# Shaping an antibody interface against a copper-binding protein

The target was a copper-binding protein, or possibly one domain of it. Its site was a surface of strands and loops, approached by the heavy (HC) and light (LC) variable domains of an antibody.

Target sequence: MNLKIATALVLSLSTAGIARAEITVSEAYARAAMPSAPTGAIYMVLHNDGPEDDRLLAAESEIAAKTMLHGSSESAGGVMKMTGHAQGVVIPAGGSHAFAQGGDHVMLMGLTRSLEQGATVSLVLTFEQAGEMRLEVPVDLER

Starting antibody: VH: DVQLQESGPGLVKPSQSLSLTCTVTGYFYARSYLLNWIRQFPGNKLEWMGYIYNGEIIQYNPSLKSRISITRDTSKNQFFLQLNSVTTEDTATYYCAIQRRNTYYWGQGTLVTVSA VL: DIVLTQSPTIMSVSPGEKVTLTCSASSSIYKNGLYWYQQKPGSSPKVWIYSASNLASGVPARFSGSGSGTSYSLTISSMEAEDAASYFCLQSSPDSDTFGGGTKLELK

Backbone model:
């Protein structure tokens, strides 16, 4: 029985010329309580592959009159409070930050069209270090 | 179509409160709009005062935050401005406005003079 | 807090001339939150341009908007008499709105 040792040449795409890593996004989706609701939300996970903290300063979408980085905080008594993130949201170096149901989210206020299952929502994120990032976020009313 | 009309006293004395009502007529689903108050001073400078959205989210201009209140009454298609402790610097034309992304309706404005 | 500066305060322009109105922000703002309003005497303001460059419904094609960061402009390719009005820029953020001081555009 002859076992051939195949040397696989793995071509890695080198990013050796890039001086800095950037933010990546996973698990992004948009929803509302129903397709015709006037308010929607976007959830996602932001990953910072860079050597320094970054800060999400703003989120914007063409379908909303205002877009707010919104979330909850816990007081000393354990009471959940709905608040805006006027100072932005820190994404730690080498870490991540989740925008998840029951926590932080991107609030879409004054929607001009329905969020239909399978459609997409355009989202622009601006980071203090990474700059602008443009996303097409799928609507998923079942999550 | 939707129309907005401001109402309230045109003259208020210093140190008192200014109270205005915005009445909305026509077809109107209030939950889908940001409900704003804006004022325009003598000399035409505009100042956004605040909004209420969906009865739950309220934002005020930081310069007014200590003395402003915006509320609504969905049973009458009305929303309200209260500005406490007024001075002559609060003399302005007050507008209500409702907003979605591409849809805007402004009232005609009402002049409020703060004078002794 | 963001300050919007519009200059000049008054501009006189002949019919057919190109007009450029400027709006400078004290810090970088989003073009999606940048609006232009037109106001004629005796009337309430009307949204003229939204998201820095999109014309509101009914606005003539001779108008355009541009800019990013701290510098924005409204351009009229050829001045017409009906364009005489005051123009205000506004920045809209999640927790506040800020108006510029306005430019009064007059017909010569």
């Amino acid at each position: 029985m002859n076992l051939k040792i195949a040397t696989a040449l793995v071509l890695s795409l080198s990013t050796a010329g890039i001086a800095r890593a950037e933010i990546t996004v996973s698990e992004a989706y948009a929803r509302a309580a129903m397709p015709s609701a006037p308010t929607g939300a976007i959830y996602m996970v932001l990953h910072n592959d860079g050597p320094e903290d970054d800060r999400l300063l703003a989120a914007e979408s063409e379908i909303a009159a205002k877009t707010m980085l919104h979330g909850s905080s816990e007081s000393a008594g354990g009471v959940m409070k709905m608040t805006g993130h006027a100072q932005g949201v820190v994404i730690p170096a080498g870490g991540s930050h989740a925008f998840a149901q029951g926590g932080d989210h991107v609030m879409l206020m004054g929607l001009t069209r329905s969020l239909e299952q399978g459609a997409t929502v355009s989202l622009v994120l601006t980071f203090e270090q990474a700059g602008e990032m443009r996303l097409e976020v799928p609507v998923d009313l079942e999550r | 179509d939707v129309q907005l009309q401001e109402s309230g006293p045109g003259l208020v004395k210093p140190s008192q409160s200014l109270s205005l009502t915005c009445t909305v007529t026509g077809y109107f689903y209030a939950r889908s709009y940001l409900l704003n108050w804006i004022r325009q001073f003598p000399g035409n400078k505009l100042e956004w005062m605040g909004y209420i959205y969906n009865g739950e989210i309220i934002q005020y201009n930081p310069s007014l935050k200590s003395r402003i209140s915006i509320t609504r009454d969905t049973s009458k298609n009305q929303f309200f401005l209260q500005l406490n402790s007024v001075t002559t610097e609060d003399t302005a034309t007050y507008y209500c406005a409702i907003q979605r992304r591409n849809t805007y309706y402004w009232g005609q404005g009402t002049l409020v003079t703060v004078s002794a | 807090d963001i300050v919007l500066t519009q200059s000049p305060t008054i501009m006189s322009v002949s019919p057919g001339e190109k007009v450029t109105l400027t709006c400078s922000a004290s810090s970088s703002i989003y073009k999606n939150g940048l609006y232009w309003y037109q106001q004629k005497p005796g009337s309430s303001p009307k949204v003229w341009i939204y998201s820095a460059s999109n014309l509101a419904s009914g606005v003539p094609a001779r108008f355009s908007g541009s800019g990013s960061g701290t510098s924005y402009s409204l351009t009229i390719s050829s001045m017409e008499a009906e364009d005489a009005a005051s123009y205000f820029c506004l920045q809209s953020s999640p927790d506040s709105d800020t108006f510029g001081g306005g430019t009064k555009l007059e017909l010569k």

All structures and binding outcomes here were computed, not measured. Antibody residues carry HC or LC and are numbered sequentially along each chain; unprefixed residues belong to the target.

At the start, LC Asp97 formed a salt bridge with Lys66, HC CDR2 covered Met107 and Met109, and LC CDR1 faced Glu60.

## The surface around Glu60 and Glu62

The first variant, HC Arg101 to Leu with LC Gly33 to Val, was predicted to be harmful. The arginine had hydrogen-bonded to the Glu62 backbone and rested against Ile63, Ala64 and Thr112, while the glycine had no stable contact. A leucine side chain cannot supply that bond, but the variant could not be placed reliably, so the cause stayed uncertain.

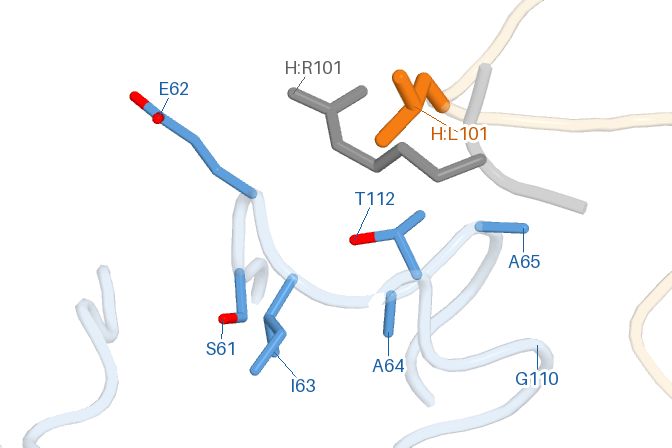
HC Arg101 to Leu near Glu62, Ile63 and Thr112, with the old side chain gray, the new one orange and the target blue. These views use one predicted model apiece and draw its polar contacts as dashes; a bond that most other predictions lack is treated as absent in the text.

HC Gln59 to Tyr with LC Tyr30 to Arg was expected to help greatly, and became the running best. Both residues at HC 59 lay against Met68. At LC 30, tyrosine had only leaned on Ala58 and Glu60, whereas arginine formed a salt bridge with Glu60. Charge pairing plausibly contributed, although neither replacement was tested alone.

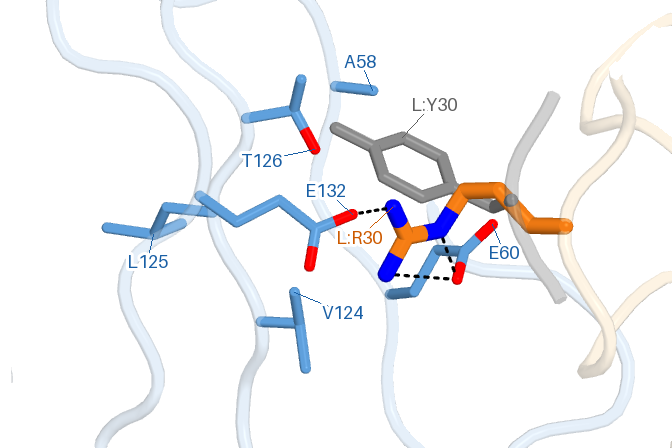
LC Tyr30 to Arg beside Ala58, Glu60 and Glu132.

Combining HC Ser32 to His with LC Arg30 to Met was predicted to be very damaging. The serine had touched Pro38, and the arginine had paired with Glu60. No dependable structure emerged, leaving crowding by histidine and the loss of positive charge as possibilities only.

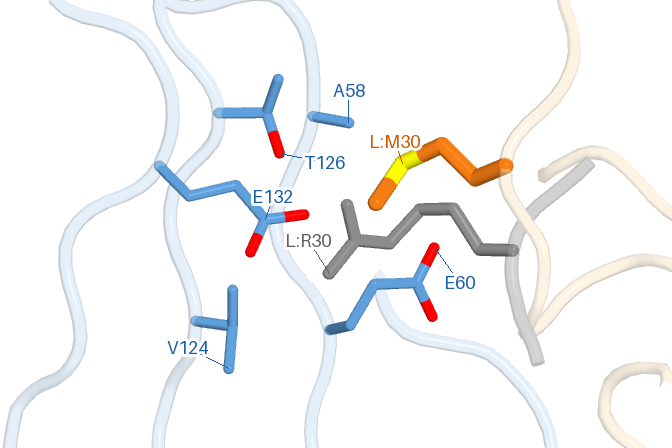
LC Arg30 to Met beside Ala58, Glu60 and Val124.

## HC CDR2 and the methionine patch

With HC Tyr53 to His and LC Asp95 to Pro, the antibody was far less likely to bind, by the model. The tyrosine had covered Met109 and hydrogen-bonded to Thr39 and the Gly110 backbone; the aspartate had no regular partner. Histidine may have fallen short, or proline may have distorted its loop, but the modelled complex was too uncertain to tell.

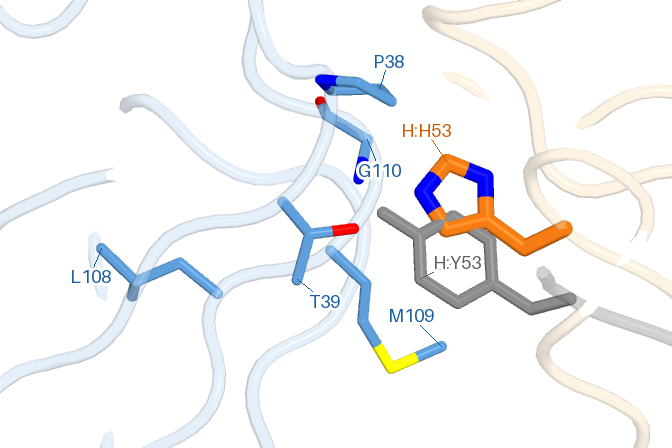
HC Tyr53 to His near Thr39, Met109 and Gly110.

The predicted effect of HC Asn54 to Leu with HC Ile57 to Trp was strongly negative. HC 54 switched from Met34 to Pro38, and tryptophan touched Met109 as well as isoleucine's partner, Met107. Elsewhere, HC Arg100 lost Gly110 and Thr112, and HC Arg101 lost Ile63. The added bulk may have unseated that neighbouring loop.

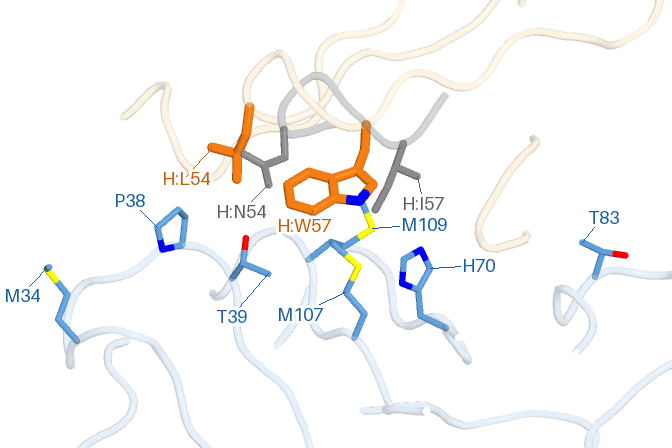
HC Ile57 to Trp and HC Asn54 to Leu among Met34, Pro38, Met107 and Met109.

A variant carrying HC Asn54 to Gly, HC Tyr59 to Met and HC Asn102 to Gln was expected to hurt badly. Glycine gave up Met34, methionine kept the contact with Met68, and HC 102 had no steady partner either way. The same HC CDR3 contacts vanished as in the preceding variant. Both had replaced HC Asn54, suggesting, without proving, that it helped seat the heavy chain.

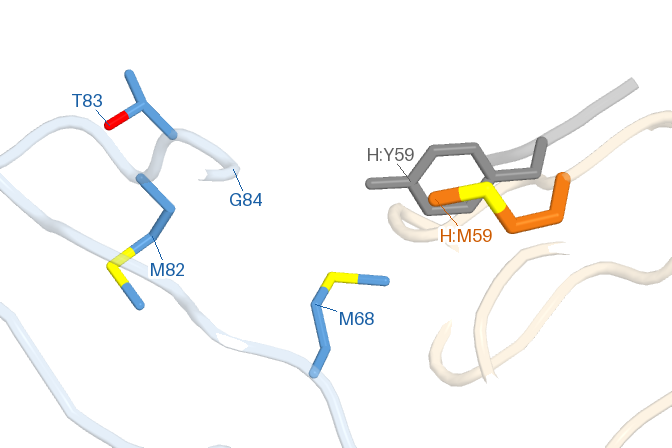
HC Tyr59 to Met near Met68, Met82 and Gly84.

## The CDR3 loops around Lys66 and Met68

HC Arg101 to Pro with LC Ser93 to Asp was predicted to be advantageous, and both were carried forward. Proline surrendered hydrogen bonds to the Glu62 and Gly110 backbones, but kept Ile63, Ala64 and Thr112 and added Ala65. LC 93 retained its backbone bond to Lys66. HC Gln99 newly engaged Ala65 and Lys66, perhaps because the rigid proline favoured a suitable loop shape.

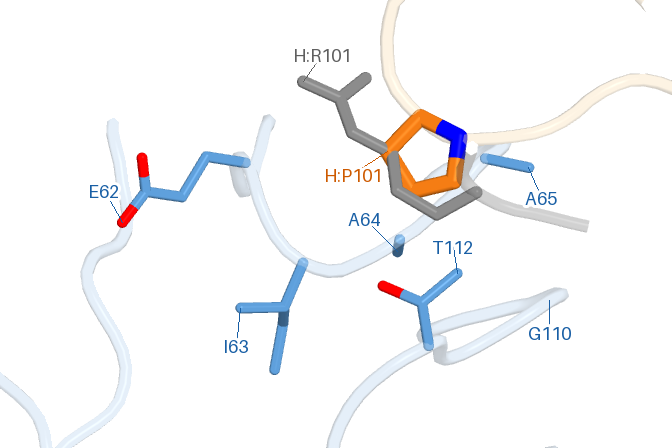
HC Arg101 to Pro beside Ile63, Ala64, Ala65 and Thr112.

On its own, LC Pro94 to Glu was predicted to be very harmful. Proline had sat against Thr67 and Met68, whereas glutamate merely grazed Lys66. The antibody shifted, and HC Gln99 and HC Pro101 lost packing contacts. This position apparently suited a compact, nonpolar ring better than a flexible, charged chain.

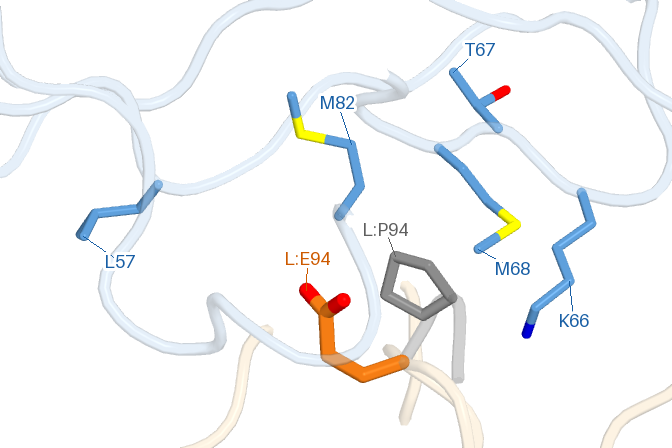
LC Pro94 to Glu near Lys66, Thr67 and Met68.

The single replacement LC Asp95 to Tyr was predicted to be helpful and joined the running best. Aspartate had only brushed Met68 and Ala86. Tyrosine packed against both and against Gly84, and hydrogen-bonded to the backbones of Leu69 and His85. The gain probably came from a broad ring that also carried a hydroxyl within reach of the target's main chain.

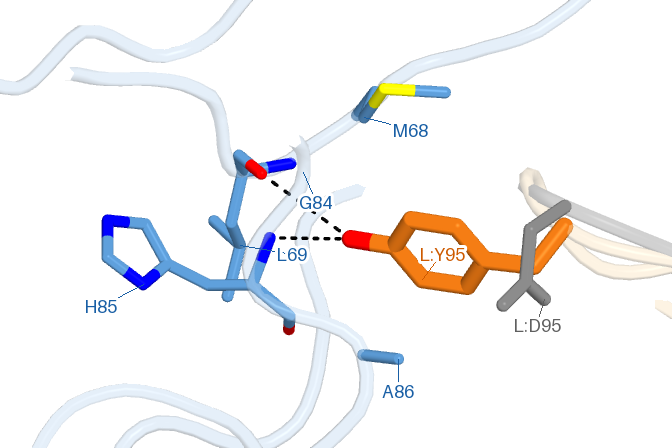
LC Asp95 to Tyr among Met68, Leu69, Gly84, His85 and Ala86.

## The CDR1 loops and their neighbours

Pairing HC Tyr29 to Asn with HC Tyr53 to Phe had a negative predicted effect. HC Tyr29 had lain across Ser36, Leu111, Thr112 and Arg113, with hydrogen bonds to Ser36 and Ser114; asparagine held none of these. Phenylalanine still covered Met109 but lost the bonds to Pro38, Thr39 and Gly110. Either loss could have been responsible.

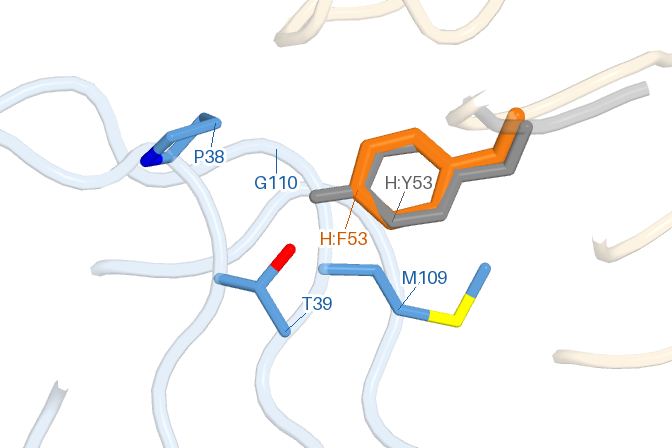
HC Tyr53 to Phe beside Pro38, Thr39, Met109 and Gly110.

HC Tyr29 to Phe with HC Ile57 to Val was predicted to be tolerated, with no clear gain, so the running best stood. Phenylalanine lost the hydrogen bonds but covered the same surface, plus Pro38 and Ser114. Valine still reached Met107 and Met109. At HC 29, the ring therefore seemed more important than the hydroxyl.

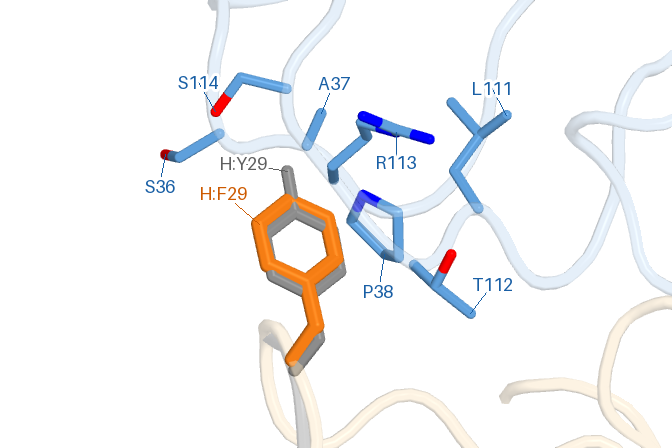
HC Tyr29 to Phe near Ser36, Pro38 and Leu111 through Ser114.

Together, HC Ser32 to Gly, HC Arg100 to Val and LC Asn32 to Arg were expected to help, and all were kept. Glycine loosened the contact with Pro38, and valine preserved the one with Thr112. At LC 32, a hydrogen bond to Glu60 became a salt bridge, and the longer chain reached Val124. That pairing may have outweighed repulsion from nearby Arg134, though the three contributions could not be separated.

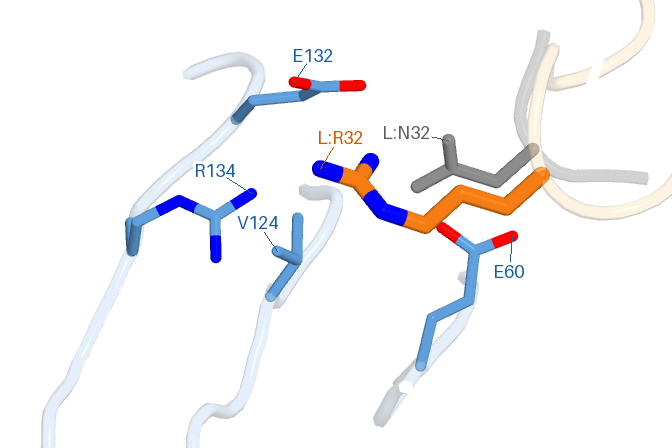
LC Asn32 to Arg among Glu60, Val124, Glu132 and Arg134.

HC Pro101 to Leu with LC Arg30 to Gly left the antibody less likely to bind, by the model. Leucine kept Ile63, Ala64 and Thr112 but lost Ala65. Glycine abandoned Ala58 and the salt bridge to Glu60. Lost charge pairing, a looser HC CDR3, or both could explain the decline.

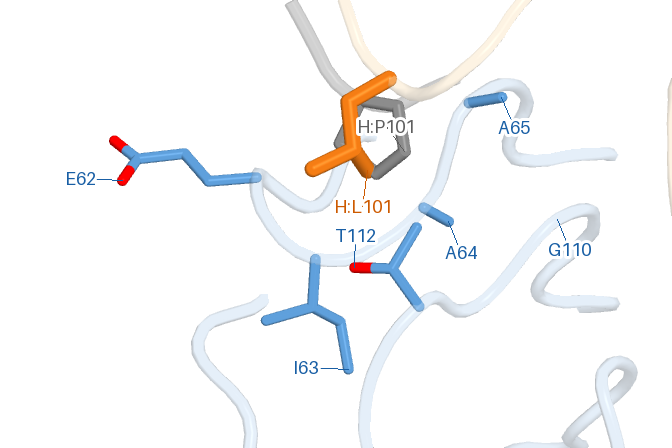
HC Pro101 to Leu beside Ile63, Ala64, Ala65 and Thr112.

The variant with HC Tyr29 to Ser, HC Leu34 to Gln and LC Gly33 to Tyr was predicted to be severely damaging. Serine lost the ring's contacts, and glutamine exchanged packing against Lys66 and Met109 for a hydrogen bond to Lys66. The new tyrosine bonded to Glu60, which glycine had scarcely reached, and touched Lys66. More hydrogen bonds appeared elsewhere, but apparently could not repay the lost packing.

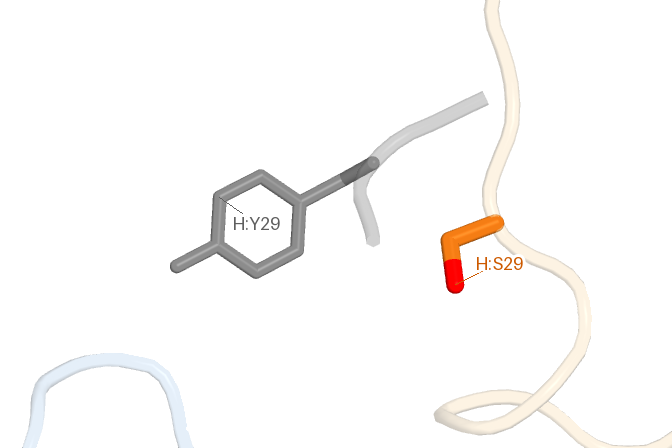
HC Tyr29 to Ser, with the old antibody laid onto the new pose and no target residue near enough to draw.

## The whole interface

The best design was predicted to be far more likely to bind than the start. Its replacements were HC Gly32, HC Tyr59, HC Val100, HC Pro101, LC Arg30, LC Arg32, LC Asp93 and LC Tyr95.

Final antibody: VH: DVQLQESGPGLVKPSQSLSLTCTVTGYFYARGYLLNWIRQFPGNKLEWMGYIYNGEIIYYNPSLKSRISITRDTSKNQFFLQLNSVTTEDTATYYCAIQVPNTYYWGQGTLVTVSA VL: DIVLTQSPTIMSVSPGEKVTLTCSASSSIRKRGLYWYQQKPGSSPKVWIYSASNLASGVPARFSGSGSGTSYSLTISSMEAEDAASYFCLQSDPYSDTFGGGTKLELK

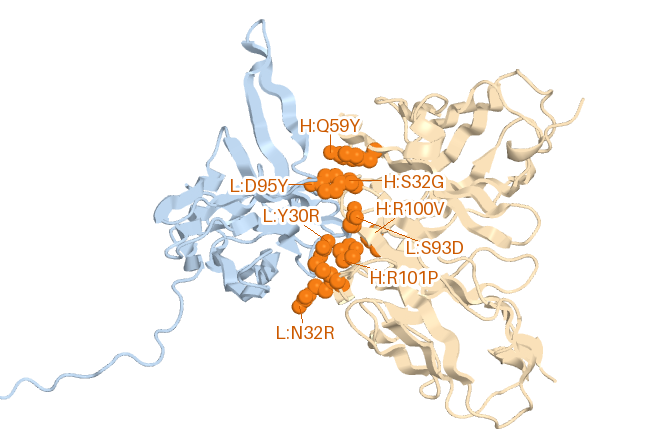
The final complex, with the target pale blue, the antibody pale orange and side chains that differ from the start as orange spheres.

The predictions favoured arginines at LC 30 and LC 32 facing Glu60, and proline at LC 94 with tyrosine at LC 95 over Met68. Only those last two positions were tested singly. Lys66 remained held by LC Ser92 and LC Asp97, neither of which was varied. On the heavy chain, the model preferred an aromatic ring at HC 29, tyrosines at HC 53 and HC 59, asparagine at HC 54, branched nonpolar side chains at HC 34 and HC 57, and proline at HC 101.

The predictions argued against shrinking HC 29, enlarging HC 57 while replacing HC Asn54, removing the charge at LC 30, putting glutamate at LC 94, and trading broad packing for scattered hydrogen bonds.